Interviewer: The target is a DivIVA domain-containing protein from Actinoplanes missouriensis: MTSTFTVVLRGYDRDRVDQLLGEVEAAVASADPVKRESARRRLLDPDLVVVLRGYARDEVDAALKEAAQRLSDA

The starting binder is a nanobody, numbered sequentially along its chain: EVQLVESGGGQVETGGSLRLSCQASGSISSIFFMAWFRQRPGKEREFVATISMLRPSTTYGSSVKGRFTISRDNAKSTVYLQMNSLKPEDTAVYYCYAWSLYSESWGQGTQVTVSS

Co-folded model of the target and the binder:
Amino acid sequence: MTSTFTVVLRGYDRDRVDQLLGEVEAAVASADPVKRESARRRLLDPDLVVVLRGYARDEVDAALKEAAQRLSDA
Amino acid sequence: EVQLVESGGGQVETGGSLRLSCQASGSISSIFFMAWFRQRPGKEREFVATISMLRPSTTYGSSVKGRFTISRDNAKSTVYLQMNSLKPEDTAVYYCYAWSLYSESWGQGTQVTVSS
């Protein structure tokens, strides 16, 4: 398992971020327009929580913005 | 940037098996998931299987579930598609796909032909 995000104090909950990216995977892989729209909406309002040790917020924010843009380009 | 090279395609009789390989190179540590898609004659590209790089998770398209298995070998930076119980309807160009932090990448495709 490759880690693409830095773990820092007061970062986003890692499980929540991983789950959100898993939803992107399902949307892209299925090519289902409903799942694609749902995933894109989640990326724009991700309901992420800040925890003591989590993924760097700026890195996650950039990755989610990029992912939302790719889902729109379909 | 991620580069993908597929191999393992060919011709096989109905009921036979093939194993496709997709070797990734470049910025492979940035890949979130890899997948196989296929394009059957006269049809649009469709999802076949995906494997997560973040979790031990795989997902299959309904028409291949139970017959195809996606797997990975991290030491070789390679993802495989084991295709069993092949049918003429599986005839297609199979494409490897990677979703990474910085880009989407597609392979050039490998032809699979299943004869009756």

Where do they meet?

Designer: Mainly on the target's helices, with nonpolar L21, V24, V28, A67 and L71 beside charged D18, E25 and R70, and on its N-terminal loop. The binder's CDR1 and CDR2 cover that loop and the stretch around L21, while CDR3 reaches R70. All structures and outcomes here are predictions, with no measured affinities behind them.

Interviewer: Each variant is compared with the parent sequence, the best so far. What about S to N at binder position 52 with Y to W at 97?

Designer: That is predicted to diminish binding sharply. Binder S52 grazes target E25, and Y97 rests against target V28. Larger side chains may crowd these spots, but the variant has no reliable placement to inspect.

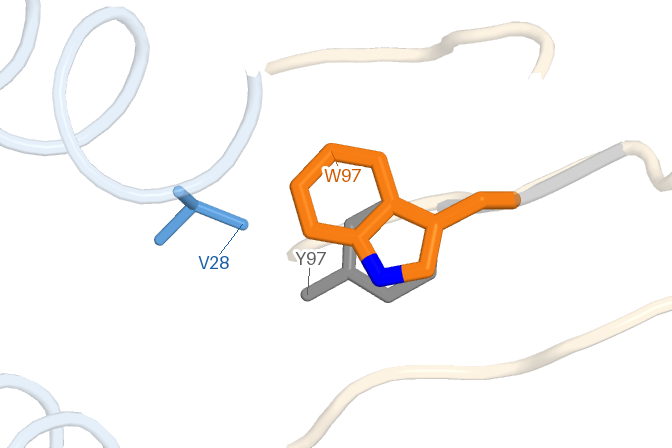
Y to W at 97 near target V28, overlaid on the parent's pose, with the old side chain gray, the new orange and target residues blue. Only one of the repeated predictions is pictured each time, with dashes for its possible hydrogen bonds; only those that persist from model to model count as bonds in the text.

Interviewer: And S to Q at 29 with S to N at 100?

Designer: The pair is predicted to destabilize the complex. Binder S29 touches target T2, and S100 makes a backbone hydrogen bond with target R70. The new arrangement is uncertain, so contacts cannot explain the loss.

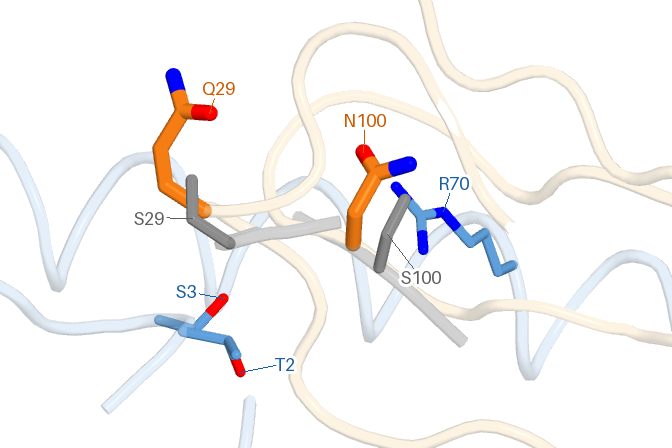
S to Q at 29 and S to N at 100, with target T2, S3 and R70.

Interviewer: What about F to L at 32 with S to R at 57?

Designer: This variant is predicted to boost binding and becomes the parent sequence. Binder L32 keeps phenylalanine's contacts with target T4, F5 and L21. In CDR2, S57 has no steady partner, whereas R57 forms salt bridges with target D18 and E25. That charge pairing plausibly helps, although binder T50 lets go of E25.

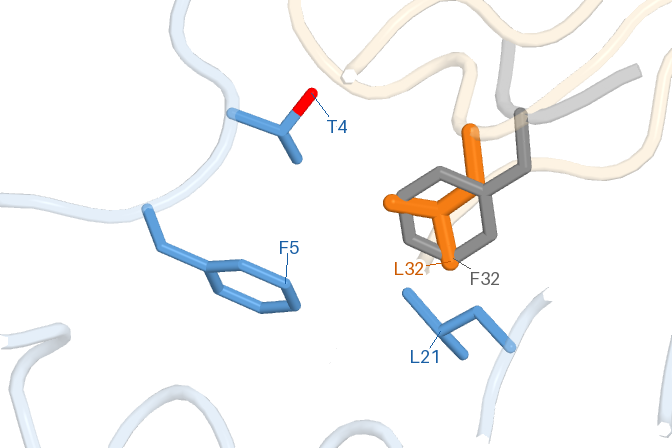
F to L at 32, with target T4, F5 and L21.

Interviewer: How about S to G at 30 with L to K at 101?

Designer: They are predicted to stabilize the complex, and both carry forward. Binder position 30 only brushes target T4 either way. In CDR3, K101 preserves leucine's packing on target T4, F5 and A63 and its backbone bond with R70, adding a hydrogen bond to T4's backbone. Lysine's long stem and polar tip may compensate for two lost CDR1 bonds to T4.

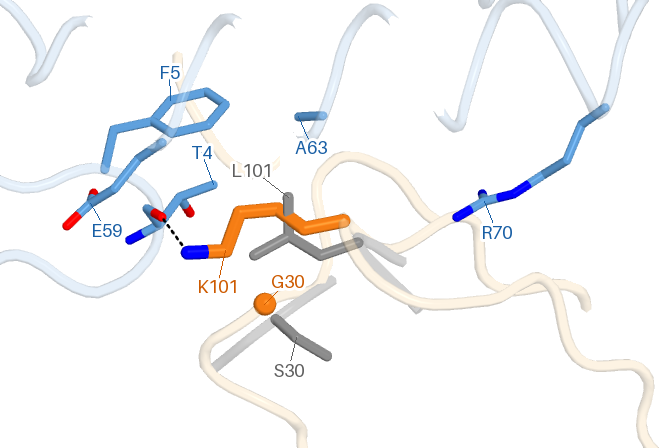
L to K at 101 and S to G at 30, with target T4, F5, E59, A63 and R70.

Interviewer: What follows from I to N at 31 with F to M at 33?

Designer: A large loss of binding is predicted. In CDR1, I31 hardly reaches target T4, but F33 lies against target E25 and V28. Losing its flat ring may matter, though no dependable pose emerges.

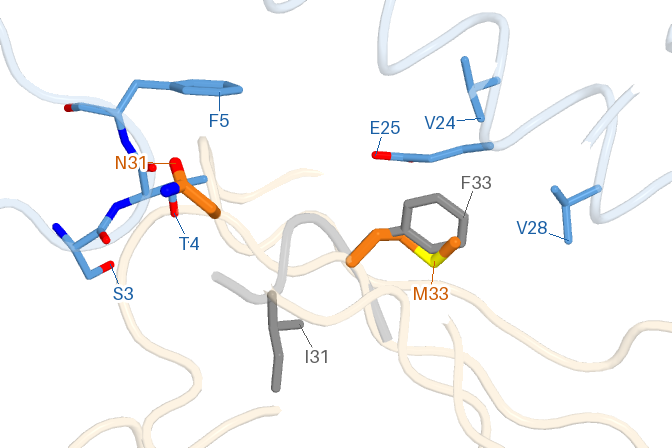
F to M at 33 and I to N at 31, overlaid on the parent's pose near target T4, E25 and V28.

Interviewer: And F to W at 33 with S to L at 52?

Designer: These are predicted to destabilize the complex greatly. Binder W33 retains the contacts with target E25 and V28, and L52 now presses on E25. Yet binder R57, L54 and Y97 lose target D18, L21 and V28, respectively. Despite new polar contacts nearby, the added bulk seems to displace useful neighbors.

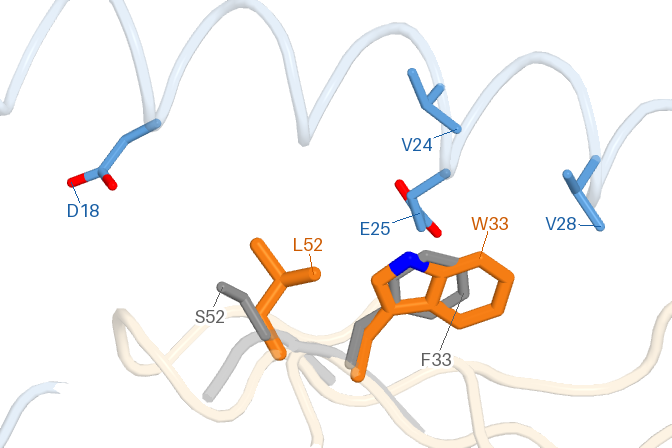
F to W at 33 and S to L at 52, with target D18, V24, E25 and V28.

Interviewer: What about L to I at 32 with S to Y at 52?

Designer: Binding is predicted to diminish steeply, with no clear docking. Binder L32 sits against target T4, F5 and L21, where isoleucine's earlier branch may fit poorly. Tyrosine could also crowd target D18 and E25, which serine merely skims.

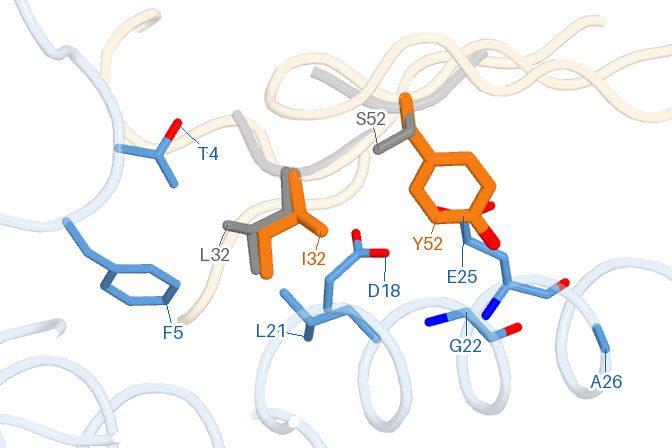
L to I at 32 and S to Y at 52, overlaid on the parent's pose near target F5, D18, L21 and E25.

Interviewer: Suppose L to I at 32 comes with Y to S at 102?

Designer: That too is predicted to diminish binding greatly, leaving the placement unresolved. Binder Y102 has only glancing contact with target E66 and R70. Suspicion falls on the shared isoleucine, though it never appears alone.

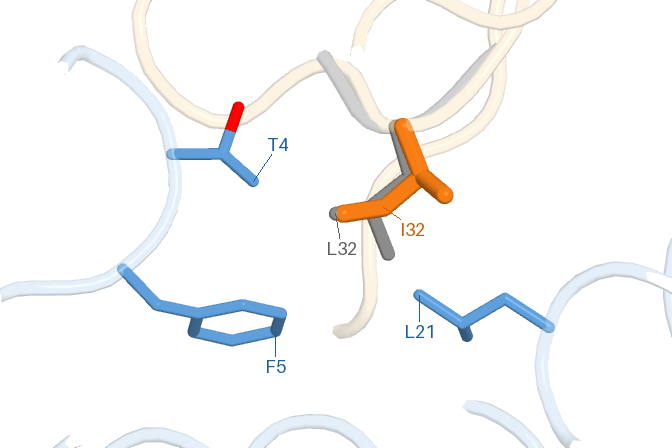
L to I at 32, overlaid on the parent's pose near target T4, F5 and L21.

Interviewer: How do Y to F at 97 and S to I at 100 fare?

Designer: They are predicted to destabilize the complex. Binder I100 keeps the backbone bond with target R70, but position 97 slips off target V28, and binder L54 leaves target F5 and L21. That lost packing may outweigh a new salt bridge from binder K101 to target E59.

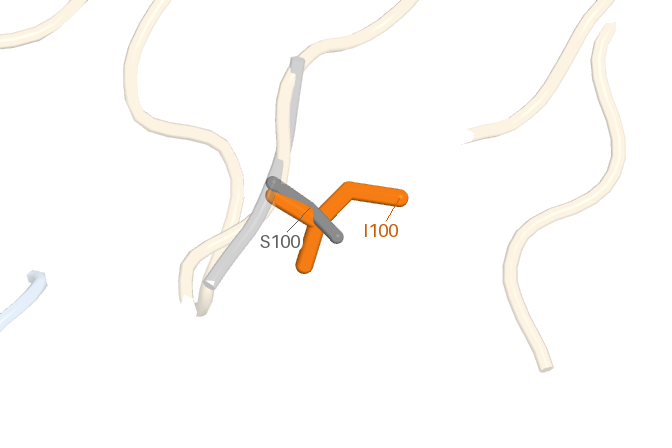
S to I at 100, with no target residue close enough to draw.

Interviewer: And F to Y at 33 with L to F at 54?

Designer: The prediction is strongly diminished binding, without a trustworthy pose. Binder F33 meets target E25 and V28, while L54 nestles against target T4, F5 and L21. An added hydroxyl or a bigger ring may not fit there.

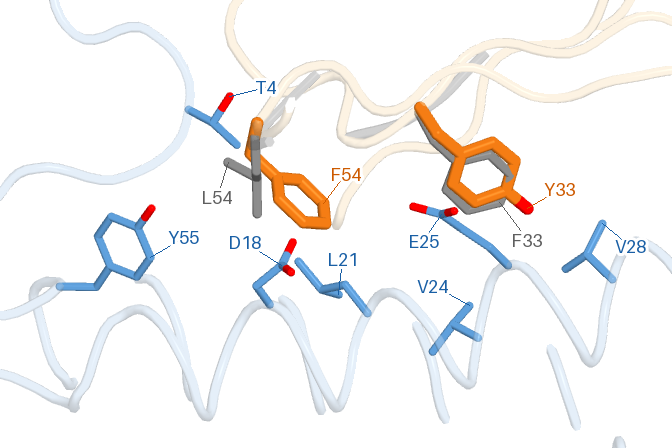
L to F at 54 and F to Y at 33, overlaid on the parent's pose near target L21, E25, V28 and Y55.

Interviewer: What about reverting G to S at 30 and R to S at 57?

Designer: This is predicted to destabilize the complex severely. Binder position 30 remains marginal, but S57 cannot replace arginine's salt bridges with target D18 and E25, and binder R55 loses target D15. Lost charge pairing is the likelier cause, even with binder T50 regaining E25.

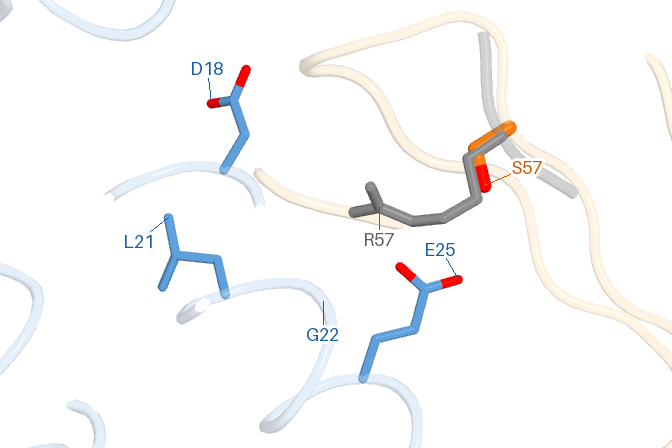
R to S at 57, with target D18, L21, G22 and E25.

Interviewer: And S to L at 52 with Y to F at 97?

Designer: Together they are predicted to diminish binding substantially. Binder F97 holds target V28 this time, and L52 gains packing on target L21. But binder R57 again loses target D18, which binder R55 picks up. Both variants with L52 show this switch, suggesting leucine disturbs the charge network.

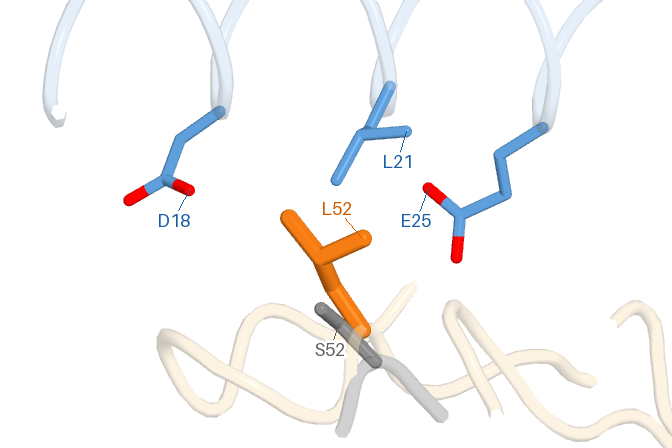
S to L at 52, with target D18, L21 and E25.

Interviewer: What happens with F to I at 33 and K to R at 101?

Designer: The complex is predicted to be greatly destabilized. Binder I33 keeps target E25 and V28 and adds V24, but the nanobody docks differently. Position 101 abandons target T4, F5, A63 and R70 for R40 and L44. The contacts don't reveal which mutation drives the move.

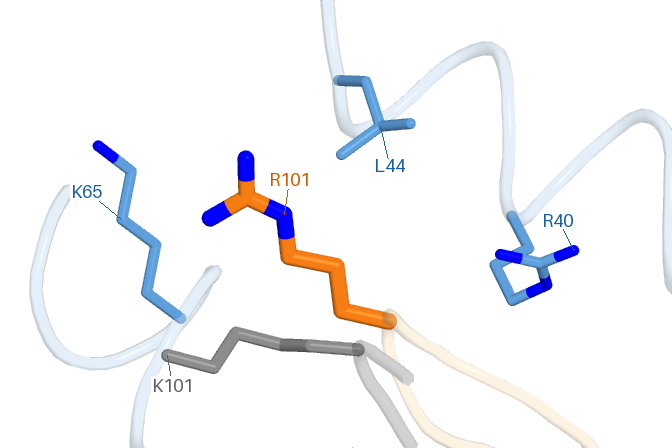
K to R at 101, with the old binder overlaid on the new pose near target R40, L44 and K65.

Interviewer: How about L to P at 54 with R to E at 55?

Designer: They are predicted to diminish binding heavily. Binder P54 gives up leucine's packing, just grazing target T4. Binder E55 loses arginine's salt bridge with target D15 and contact with D18, and binder R57 also releases D18. A negative charge is probably unwelcome beside these aspartates.

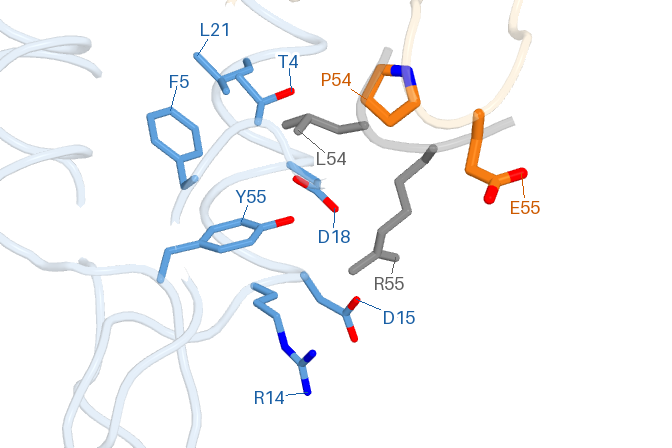
L to P at 54 and R to E at 55, with target F5, D15, D18 and L21.

Interviewer: And S to N at 52 with L to A at 54?

Designer: Major destabilization of the complex is predicted. Binder N52 gains a hydrogen bond to target E25, but A54 seems too short for leucine's place against target T4, F5 and L21. The pose shifts, costing contacts with target D18, A63 and L71.

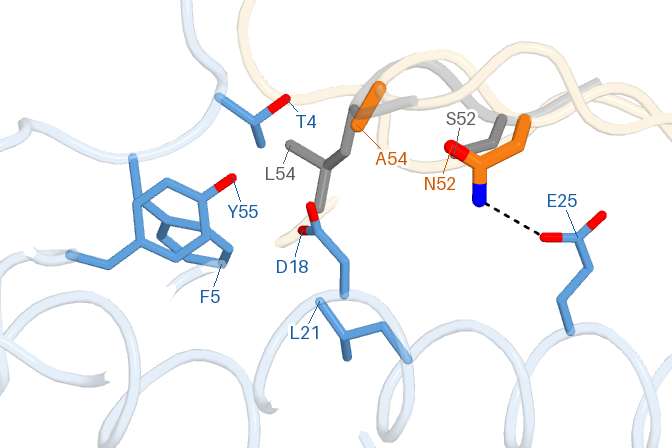
L to A at 54 and S to N at 52, with target F5, D18, L21 and E25.

Interviewer: What about L to Y at 32 with W to M at 99?

Designer: That is predicted to diminish binding markedly, and no convincing pose appears. In CDR3, W99 spans target V24, V28, A67, R70 and L71, a patch flexible methionine may fill poorly. Binder Y32 could also bring an unwelcome hydroxyl near target F5 and L21.

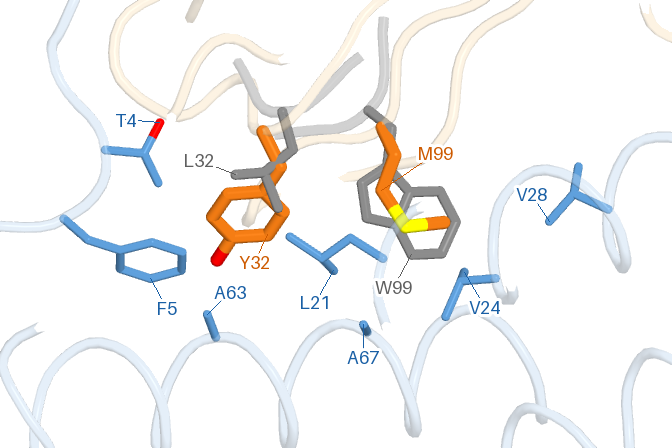
W to M at 99 and L to Y at 32, with target F5, L21, V24, V28 and A67.

Interviewer: And S to H at 29 with W to E at 99?

Designer: These are predicted to destabilize the complex drastically. Binder S29 only skirts target S3 and T4, whereas replacing W99 would put a charge on a largely nonpolar patch. That seems costly, though the variant's position is uncertain.

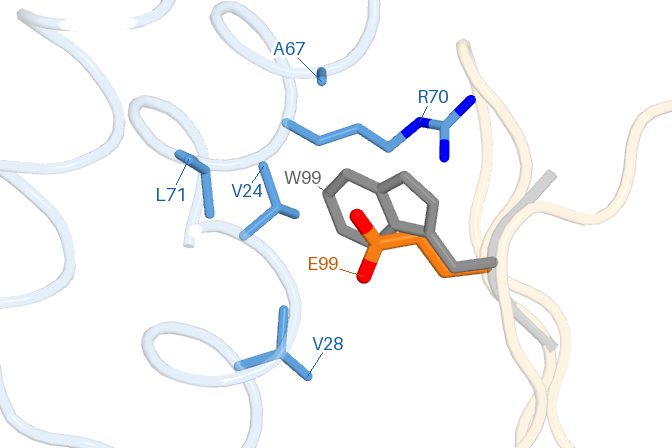
W to E at 99, overlaid on the parent's pose near target V24, V28, A67, R70 and L71.

Interviewer: What about W to F at 99 with K to R at 101?

Designer: This variant is predicted to boost binding and is kept. Binder F99 retains tryptophan's contacts except target V28. Binder R101 leaves target T4 and F5, keeps A63 and R70, and forms a salt bridge with E66. Binder L32 also releases T4 and F5, while I28 and F37 gain target M1 and A29. A smaller ring and a new charge pair may work together.

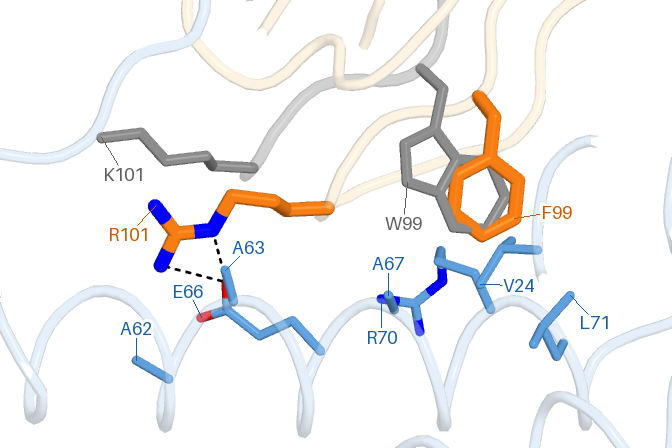
K to R at 101 and W to F at 99, with target V24, E66, A67, R70 and L71.

Interviewer: Which design is best overall?

Designer: That one, predicted to bind far better than the start, with G30, L32, R57, F99 and R101 in a confidently modelled interface: EVQLVESGGGQVETGGSLRLSCQASGSISGILFMAWFRQRPGKEREFVATISMLRPRTTYGSSVKGRFTISRDNAKSTVYLQMNSLKPEDTAVYYCYAFSRYSESWGQGTQVTVSS

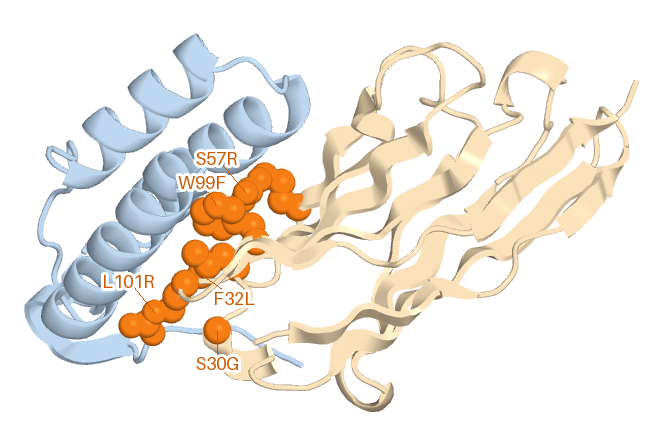
The final complex, target pale blue and binder pale orange, with side chains that differ from the start as orange spheres.

Interviewer: So what does this target want?

Designer: The predictions favor positive charges at binder positions 55 and 57, facing target D15, D18 and E25, and a long basic side chain at 101, where arginine can reach target E66. They favor an aromatic ring at 99 over target V24, A67 and L71, phenylalanine at 33 and tyrosine at 97 against target V28, and leucine at 54 against target F5 and L21.

Because mutations come in pairs, individual preferences remain inferences. Still, the predictions argue against enlarging binder S52, replacing F33 or L54, putting isoleucine or tyrosine at 32, or introducing acids at 55 or 99. An added contact seems worth little if it dislodges the surrounding packing and salt bridges.